Nanobody design against a Sphingobacterium ferredoxin subunit

The target is a Sphingobacterium protein annotated as a nitrite reductase (NADH) small subunit/3-phenylpropionate/trans-cinnamate dioxygenase ferredoxin subunit.

Target sequence: MEWHKVPVKIDESRNYVKALHVAGKKLCLISENGVISVTSSRCPHAGADLTKGWCEGGKLICPFHRHRFNIETGAGDEQQHNYIRVYPLKKENGDYYIGIDKSLWNKIFG

Starting binder, a 122-residue nanobody: QVQLVESGGGSVQPGESLRLSCQASGRFSSIIFMAWYRQAPGKQRELVARIFDDGIIEYGDSAWGRFTISRDNTRNTVYLQMTSLNVEDTAVYYCNGVLTEIYDEETNYQYWGRGTQVTVSS

Predicted starting complex, target first:
Amino acid sequence: MEWHKVPVKIDESRNYVKALHVAGKKLCLISENGVISVTSSRCPHAGADLTKGWCEGGKLICPFHRHRFNIETGAGDEQQHNYIRVYPLKKENGDYYIGIDKSLWNKIFG
Amino acid sequence: QVQLVESGGGSVQPGESLRLSCQASGRFSSIIFMAWYRQAPGKQRELVARIFDDGIIEYGDSAWGRFTISRDNTRNTVYLQMTSLNVEDTAVYYCNGVLTEIYDEETNYQYWGRGTQVTVSS
């Protein structure tokens, strides 16, 4: 587990979904009702860009096919049979850090 | 700052119609969607209707067949035309939207209006 500083100030007071670029990855940053989550940015159904979506009731909503993913677990709704990755977060001294595992994939491709 | 302002609420009798309006104002670059939600006393807030920037419309279960959402792009305004109203439609109706601000086009911010009361009583 490598911890990477989130390179932007996170506003916990507003609800939003945005792109987050960190450690050479494009990720999805979500703020909903004071809860901050970071997920993978591609919808597993058809590869849609989740950073163009929105959050509702603790679910990240894909903009094109409206697949729904729990922002704490990454689990898709039951009939979707899919999930997205949720990245570990920690806050230290007012800064956020994202936990990224070194995988064989990352070591080989990038 | 972006604001959503509702108008058109009021008291009506069962079977009557009412038109709600919501105007988006402030410095924004794009609208992802605008929507109407409602909340009756003691109930959870529920979707009534949503209109996306490409014109796709989504209706909630309670509104289907009786309510119509529409948009005036030149005034950044959405409307909710409600017909055949009954007492169960009594609620506060909230405008909701997801928009990007002019200086932060990579962020989809969510906004809520303050709500407008609709009361249906005989």

The site on the target comprises strand residues Y16, V17, K18, W54, C55, E56 and R66, and loop residues R14, N15, T51, K52 and G53. Numbering is sequential along each chain and follows no antibody scheme. Every substitution is in the binder and is made on the best design so far. All structures and binding effects are computed estimates that only experiments could confirm.

Q: Is predicted binding diminished in the Y109M design?

A: No, it is undiminished. In CDR3, methionine lies against target R14 and Y16 as tyrosine does, so a ring seems optional here. Nearby contacts shift: binder D104 gains a salt bridge to target K18, while binder E101 loses its bridge to target R14. The starting design is kept.

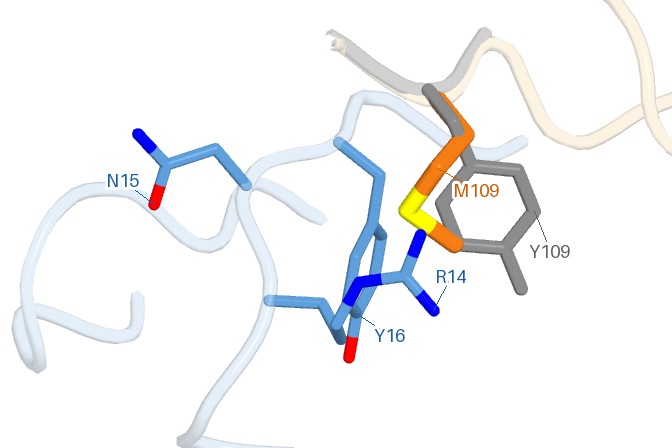
Y109M beside target R14, N15 and Y16, with the old side chain gray, the new one orange and target residues blue. Here and below, any dashes link polar atoms that lie close in one sampled model; only those that persist from model to model count as bonds in the text.

Q: Is F33L/Q110Y/Y111D expected to be a better binder than the starting design?

A: No, it is predicted to be far poorer and is dropped. Originally, binder F33 rests on target W54, binder Q110 hydrogen-bonds to the backbone of target N15 and C55, and binder Y111 to target R14. The variant cannot be placed reliably, so the loss cannot be traced to any one contact.

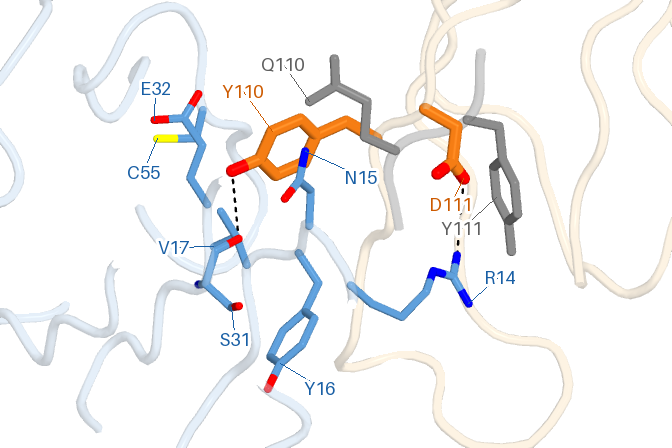
Q110Y and Y111D with target residues including R14, N15 and C55.

Q: Does I56M/N108D/Y109H weaken or strengthen predicted binding?

A: It weakens it greatly, leaving no dependable complex, and is discarded. Binder N108 normally hydrogen-bonds to the backbone of target T51, K52 and G53. An aspartate side chain cannot donate hydrogen bonds, which may matter, although the other substitutions could contribute.

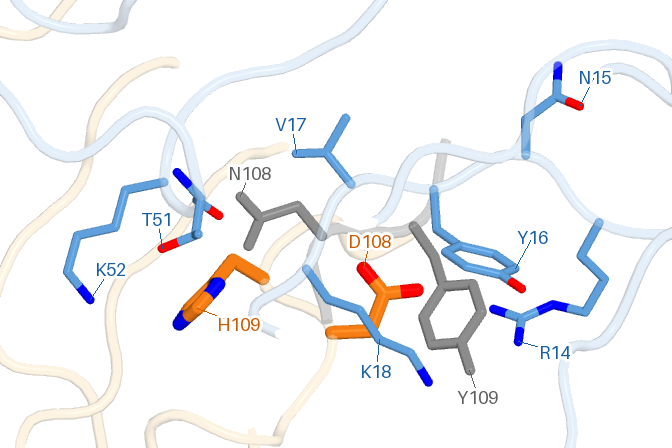
N108D and Y109H with target R14 to K18, T51 and K52.

Q: Is predicted binding diminished in the D104S/E106V/Y111S design?

A: Yes, it is diminished, so the starting design stays. Binder position 111 loses its hydrogen bond to target R14, position 104 loses a faint contact with target K18, and position 106 remains peripheral. Gains elsewhere, including a salt bridge from binder E58 to target R66, apparently do not compensate.

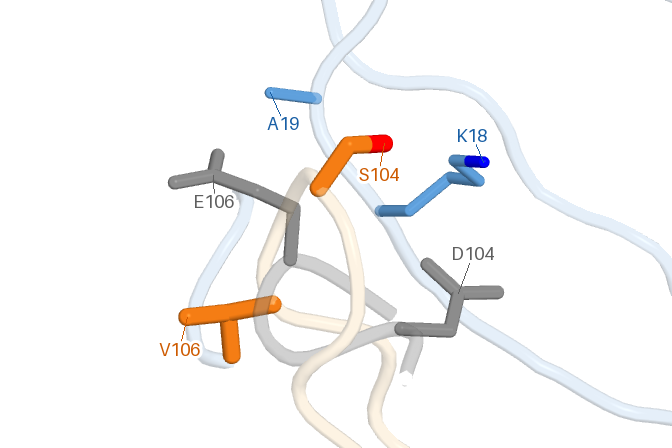
E106V and D104S near target K18 and A19.

Q: Is the I56V version expected to bind better than the best design so far?

A: No, they are predicted to be on par, and isoleucine stays. In CDR2, I56 only grazes target R66, and the shorter valine has no lasting contact, suggesting that this touch contributes little.

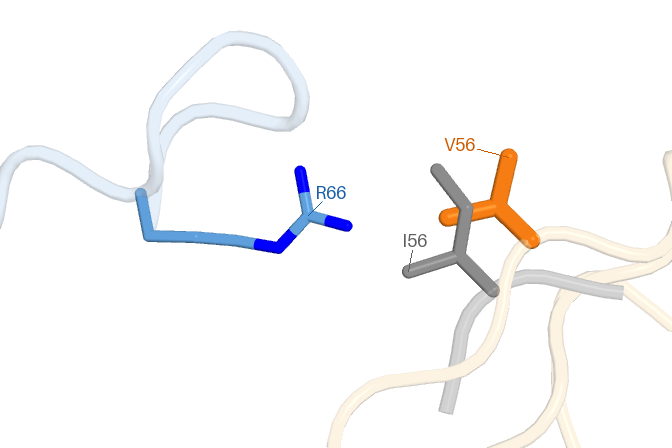
I56V near target R66.

Q: Does F52S/I56Q/T107Q weaken or strengthen modelled binding?

A: It weakens it sharply and is not kept. Binder F52 ordinarily lies against target W54 and R66, and binder T107 against target Y16 and K18. Removing the aromatic ring is a plausible cause, but with three substitutions and no trustworthy structure, that remains an inference.

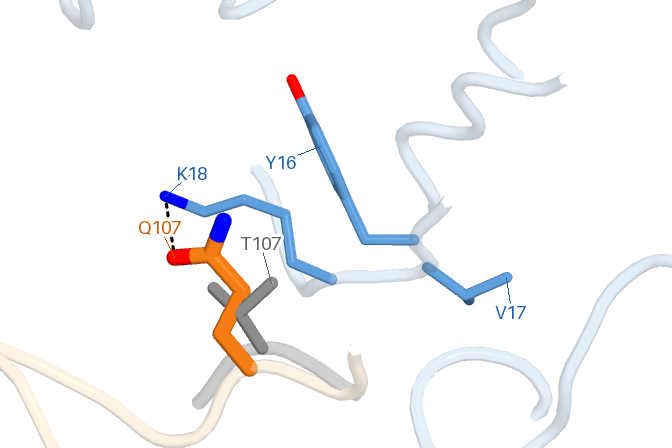
T107Q beside target Y16, V17 and K18.

Q: Is predicted binding diminished in the F33Y/N108D/Y109M design?

A: Yes, greatly. The design finds no convincing position on the target and is dropped. Since Y109M alone is tolerated, suspicion falls on the added hydroxyl near target W54, the aspartate near the target backbone at T51 to G53, or the combination.

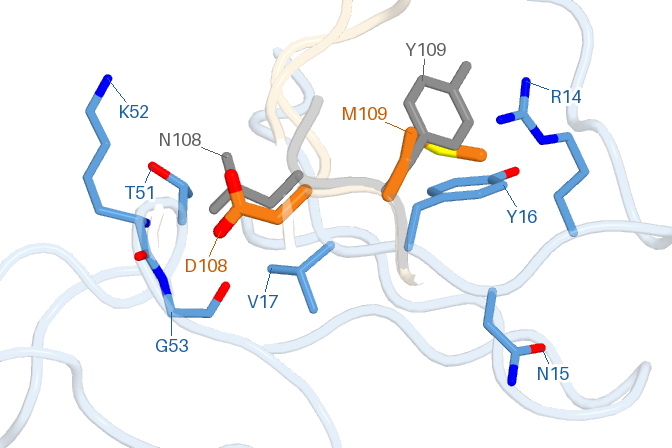
N108D and Y109M, overlaid on the earlier design's pose, with target R14 to V17 and T51 to G53.

Q: Is I56R/E106D/Q110S expected to make a better binder?

A: Yes, it is predicted to bind better and becomes the best design so far. Binder S110 keeps the backbone pairing with target N15 but loses the bond to target C55, and binder D106 stays marginal. Binder R56 brings a like charge near target R66, normally a drawback, while binder E58 now leans against that same arginine and binder Y37 against target E56. These contacts do not clearly explain the gain.

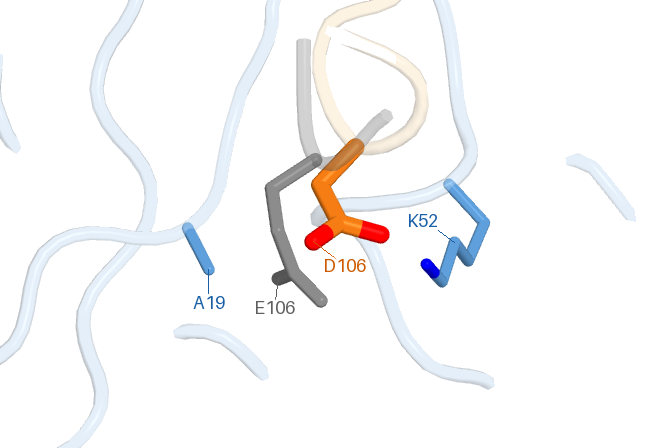
E106D near target A19 and K52.

Q: Does E101D weaken or strengthen predicted binding?

A: It weakens it, so glutamate stays. In CDR3, E101 forms a salt bridge with target R14. Aspartate has the same charge but is one carbon shorter and makes no stable contact, suggesting that reach matters. A new bridge from binder D104 to target K18 does not make up the difference.

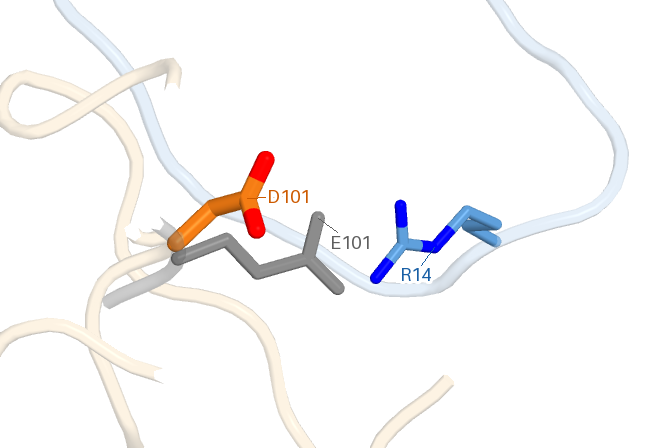
E101D near target R14.

Q: Is modelled binding diminished in the R50S/E101K/T107S design?

A: Yes, severely, and it is set aside with no reliable structure. Lysine puts a positive charge where binder E101 pairs with target R14, and serine trims the binder threonine that meets target Y16 and K18. Either could hurt, as could losing binder R50 near target R66.

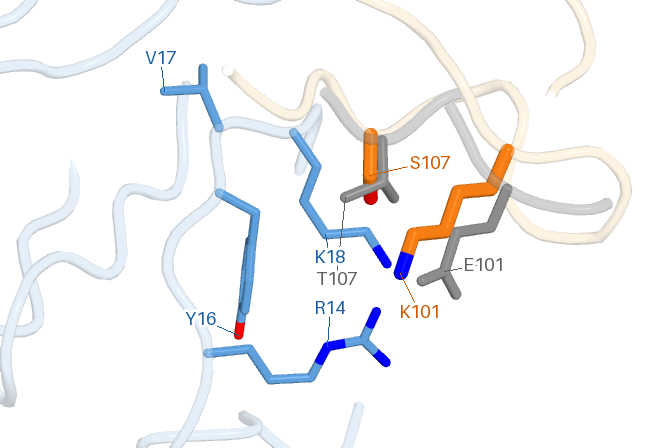
T107S and E101K with target R14, Y16, V17 and K18.

Q: Is E105D/N108R/Y109F expected to bind better than the best design so far?

A: Yes, it is the better binder in the prediction and is carried forward. Binder R108 keeps the backbone pairing with target V17 and trades hydrogen bonds to target K52 and G53 for packing along K52, despite their like charges. Binder F109 meets target R14 and Y16 as tyrosine does, and binder position 105 remains out of contact. Arginine's long chain may help, but its effect is not isolated.

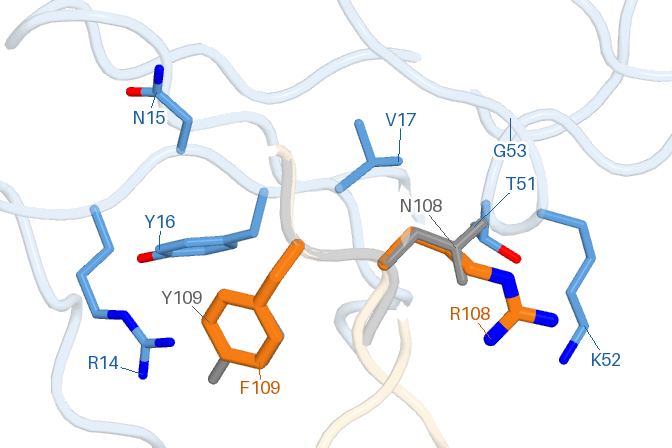
N108R and Y109F with target R14 to V17 and T51 to G53.

Q: Does R56K/E58F/T107S weaken or strengthen predicted binding?

A: It weakens it and is not adopted. Binder position 58 exchanges a salt bridge with target R66 for simple packing, and binder K56 has no lasting contact. Without threonine's methyl group, binder S107 only brushes target V17 and K18. The lost bridge and the looser fit are both plausible causes.

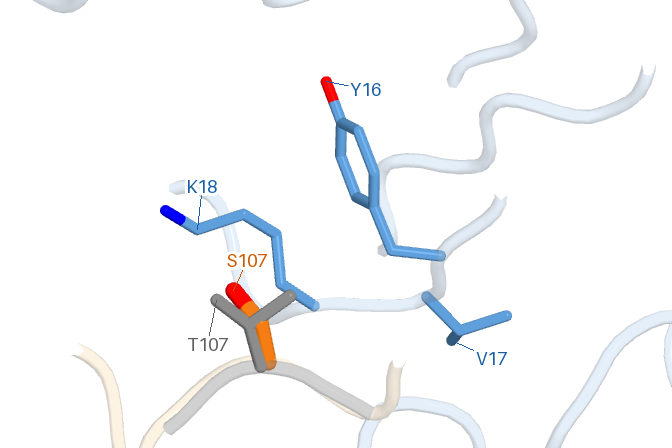
T107S beside target Y16, V17 and K18.

Q: Is predicted binding diminished in the E101H design?

A: No, it is undiminished, though E101 is retained. Histidine replaces the salt bridge to target R14 with a hydrogen bond. Together with E101D, this suggests that reaching that arginine matters more than carrying a negative charge.

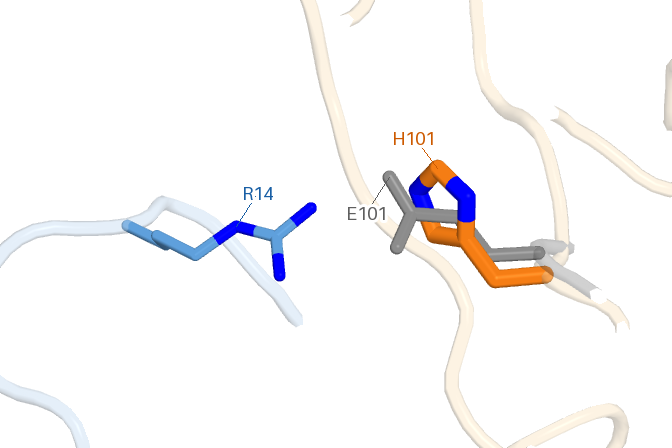
E101H near target R14.

Q: Is the L99F version expected to be a better binder?

A: Yes, predicted binding improves, making this the best design so far. Neither leucine nor phenylalanine at this CDR3 position touches the target consistently, so direct contacts do not explain it. Binder Q1 newly rests against target R14, and the larger side chain may act indirectly through loop shape.

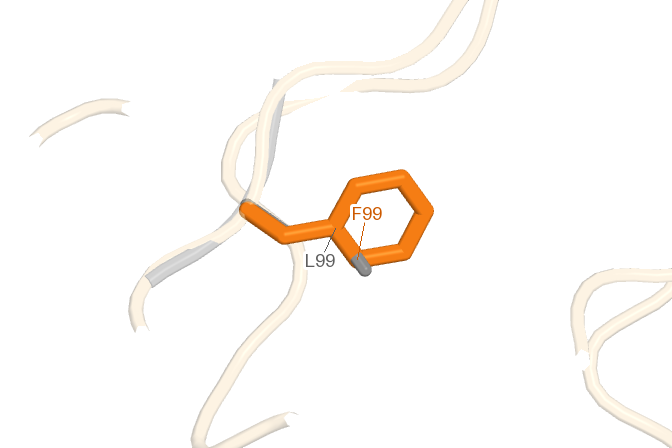
L99F, with no target residue close enough to be drawn.

Q: Does F52D/E101Y/F109R weaken or strengthen modelled binding?

A: It weakens it drastically, gives no credible complex and is dropped. Charged side chains replace the binder rings that meet target W54 and R66 (F52) and target R14 and Y16 (F109), and the glutamate bridging to R14 disappears. Lost packing and charge repulsion may both contribute.

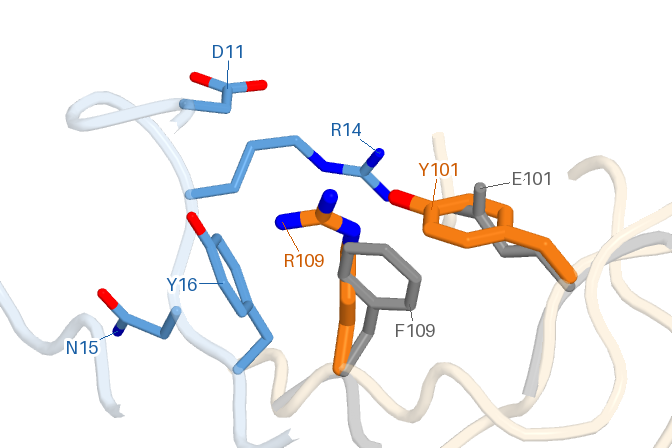
F109R and E101Y, overlaid on the earlier design's pose, with target D11, R14, N15 and Y16.

Q: Is predicted binding diminished by R56K alone?

A: No, it is about the same, and R56 stays. Arginine sits near target R66, whereas lysine makes no regular contact. The decline with R56K/E58F/T107S therefore probably involves one or both of the other substitutions.

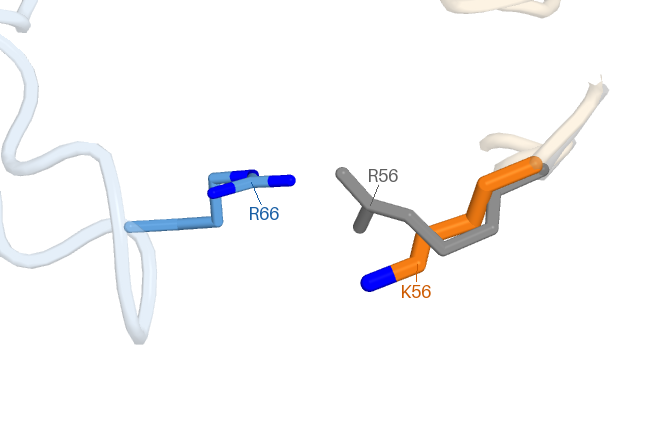
R56K near target R66.

Q: Is V98F/R108L/F109H expected to bind better than the best design so far?

A: No, it is predicted to be much poorer and is discarded. Binder V98 sits against target W54, where phenylalanine may be too bulky. The binder side chains meeting target K52, R14 and Y16 change too, and no dependable structure separates these effects.

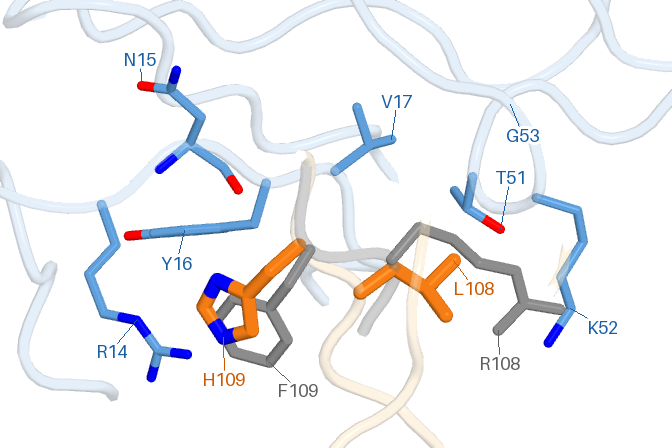
R108L and F109H, overlaid on the earlier design's pose, with target R14 to V17 and T51 to G53.

Q: Does V98P/F109Y/S110Q weaken or strengthen predicted binding?

A: It weakens it greatly and is not kept. Binder Y109 and Q110 restore starting residues and keep the contacts with target R14, Y16 and N15. Proline, however, only skims target W54 where valine fits closely, and binder R50 also loses its packing there. Disruption around this tryptophan is a likely cause, although the reversions may share the blame.

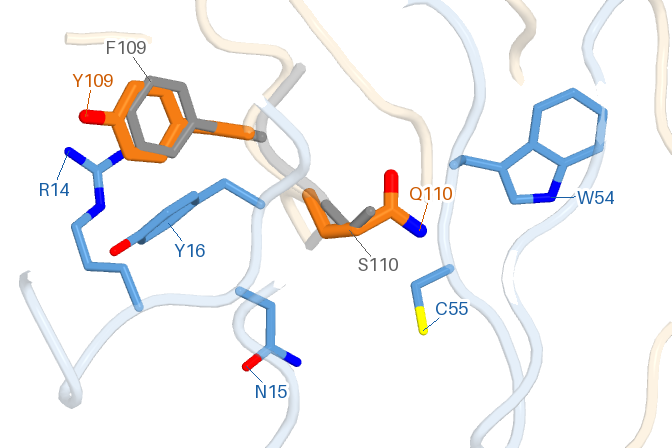
F109Y and S110Q with target R14, N15, Y16, W54 and C55.

Q: Is predicted binding diminished in the F52Y design?

A: No, it is undiminished, and F52 remains. The ring still lies against target W54, while packing with target R66 gives way to a hydrogen bond, apparently an even exchange.

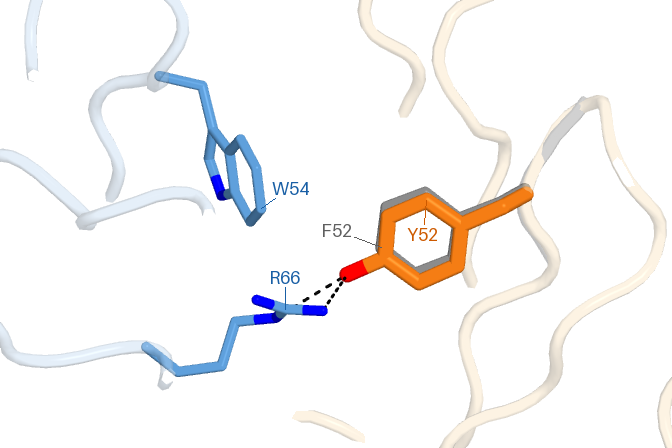
F52Y beside target W54 and R66.

The best design overall carries I56R/L99F/E105D/E106D/N108R/Y109F/Q110S. It is predicted to bind far better than the start, with a confidently modelled interface.

Final sequence: QVQLVESGGGSVQPGESLRLSCQASGRFSSIIFMAWYRQAPGKQRELVARIFDDGRIEYGDSAWGRFTISRDNTRNTVYLQMTSLNVEDTAVYYCNGVFTEIYDDDTRFSYWGRGTQVTVSS

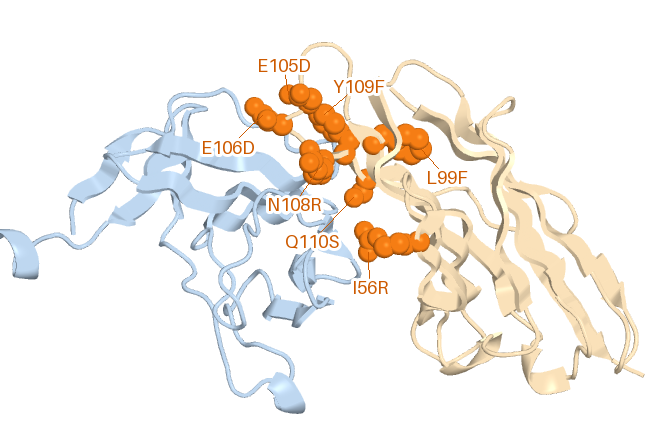
The whole final complex, with the target pale blue, the binder pale orange and side chains that differ from the start as orange spheres.

The predictions favor a binder that surrounds target W54 with F33, a compact V98 and an aromatic ring at position 52, either phenylalanine or tyrosine. They also favor a CDR3 whose backbone at positions 108 and 110 pairs with target V17 and N15. Along that stretch, binder T107 meets target Y16 and K18, while phenylalanine, tyrosine or methionine at binder position 109 covers target R14 and Y16. Binder R108 and S110 belong to improved designs, though neither is tested alone, whereas F99 helps by itself without a lasting target contact.

The target's arginines appear to want polar partners that reach them: glutamate or histidine at binder position 101, along with Y111, for target R14, and binder E58 for target R66. Binder position 56 tolerates conservative changes. The predictions argue against shortening E101 to aspartate and, less certainly because these substitutions come in groups, against replacing F33, removing the ring at 52, or placing proline or phenylalanine at 98, lysine at 101, serine at 107, aspartate at 108, or histidine or arginine at 109.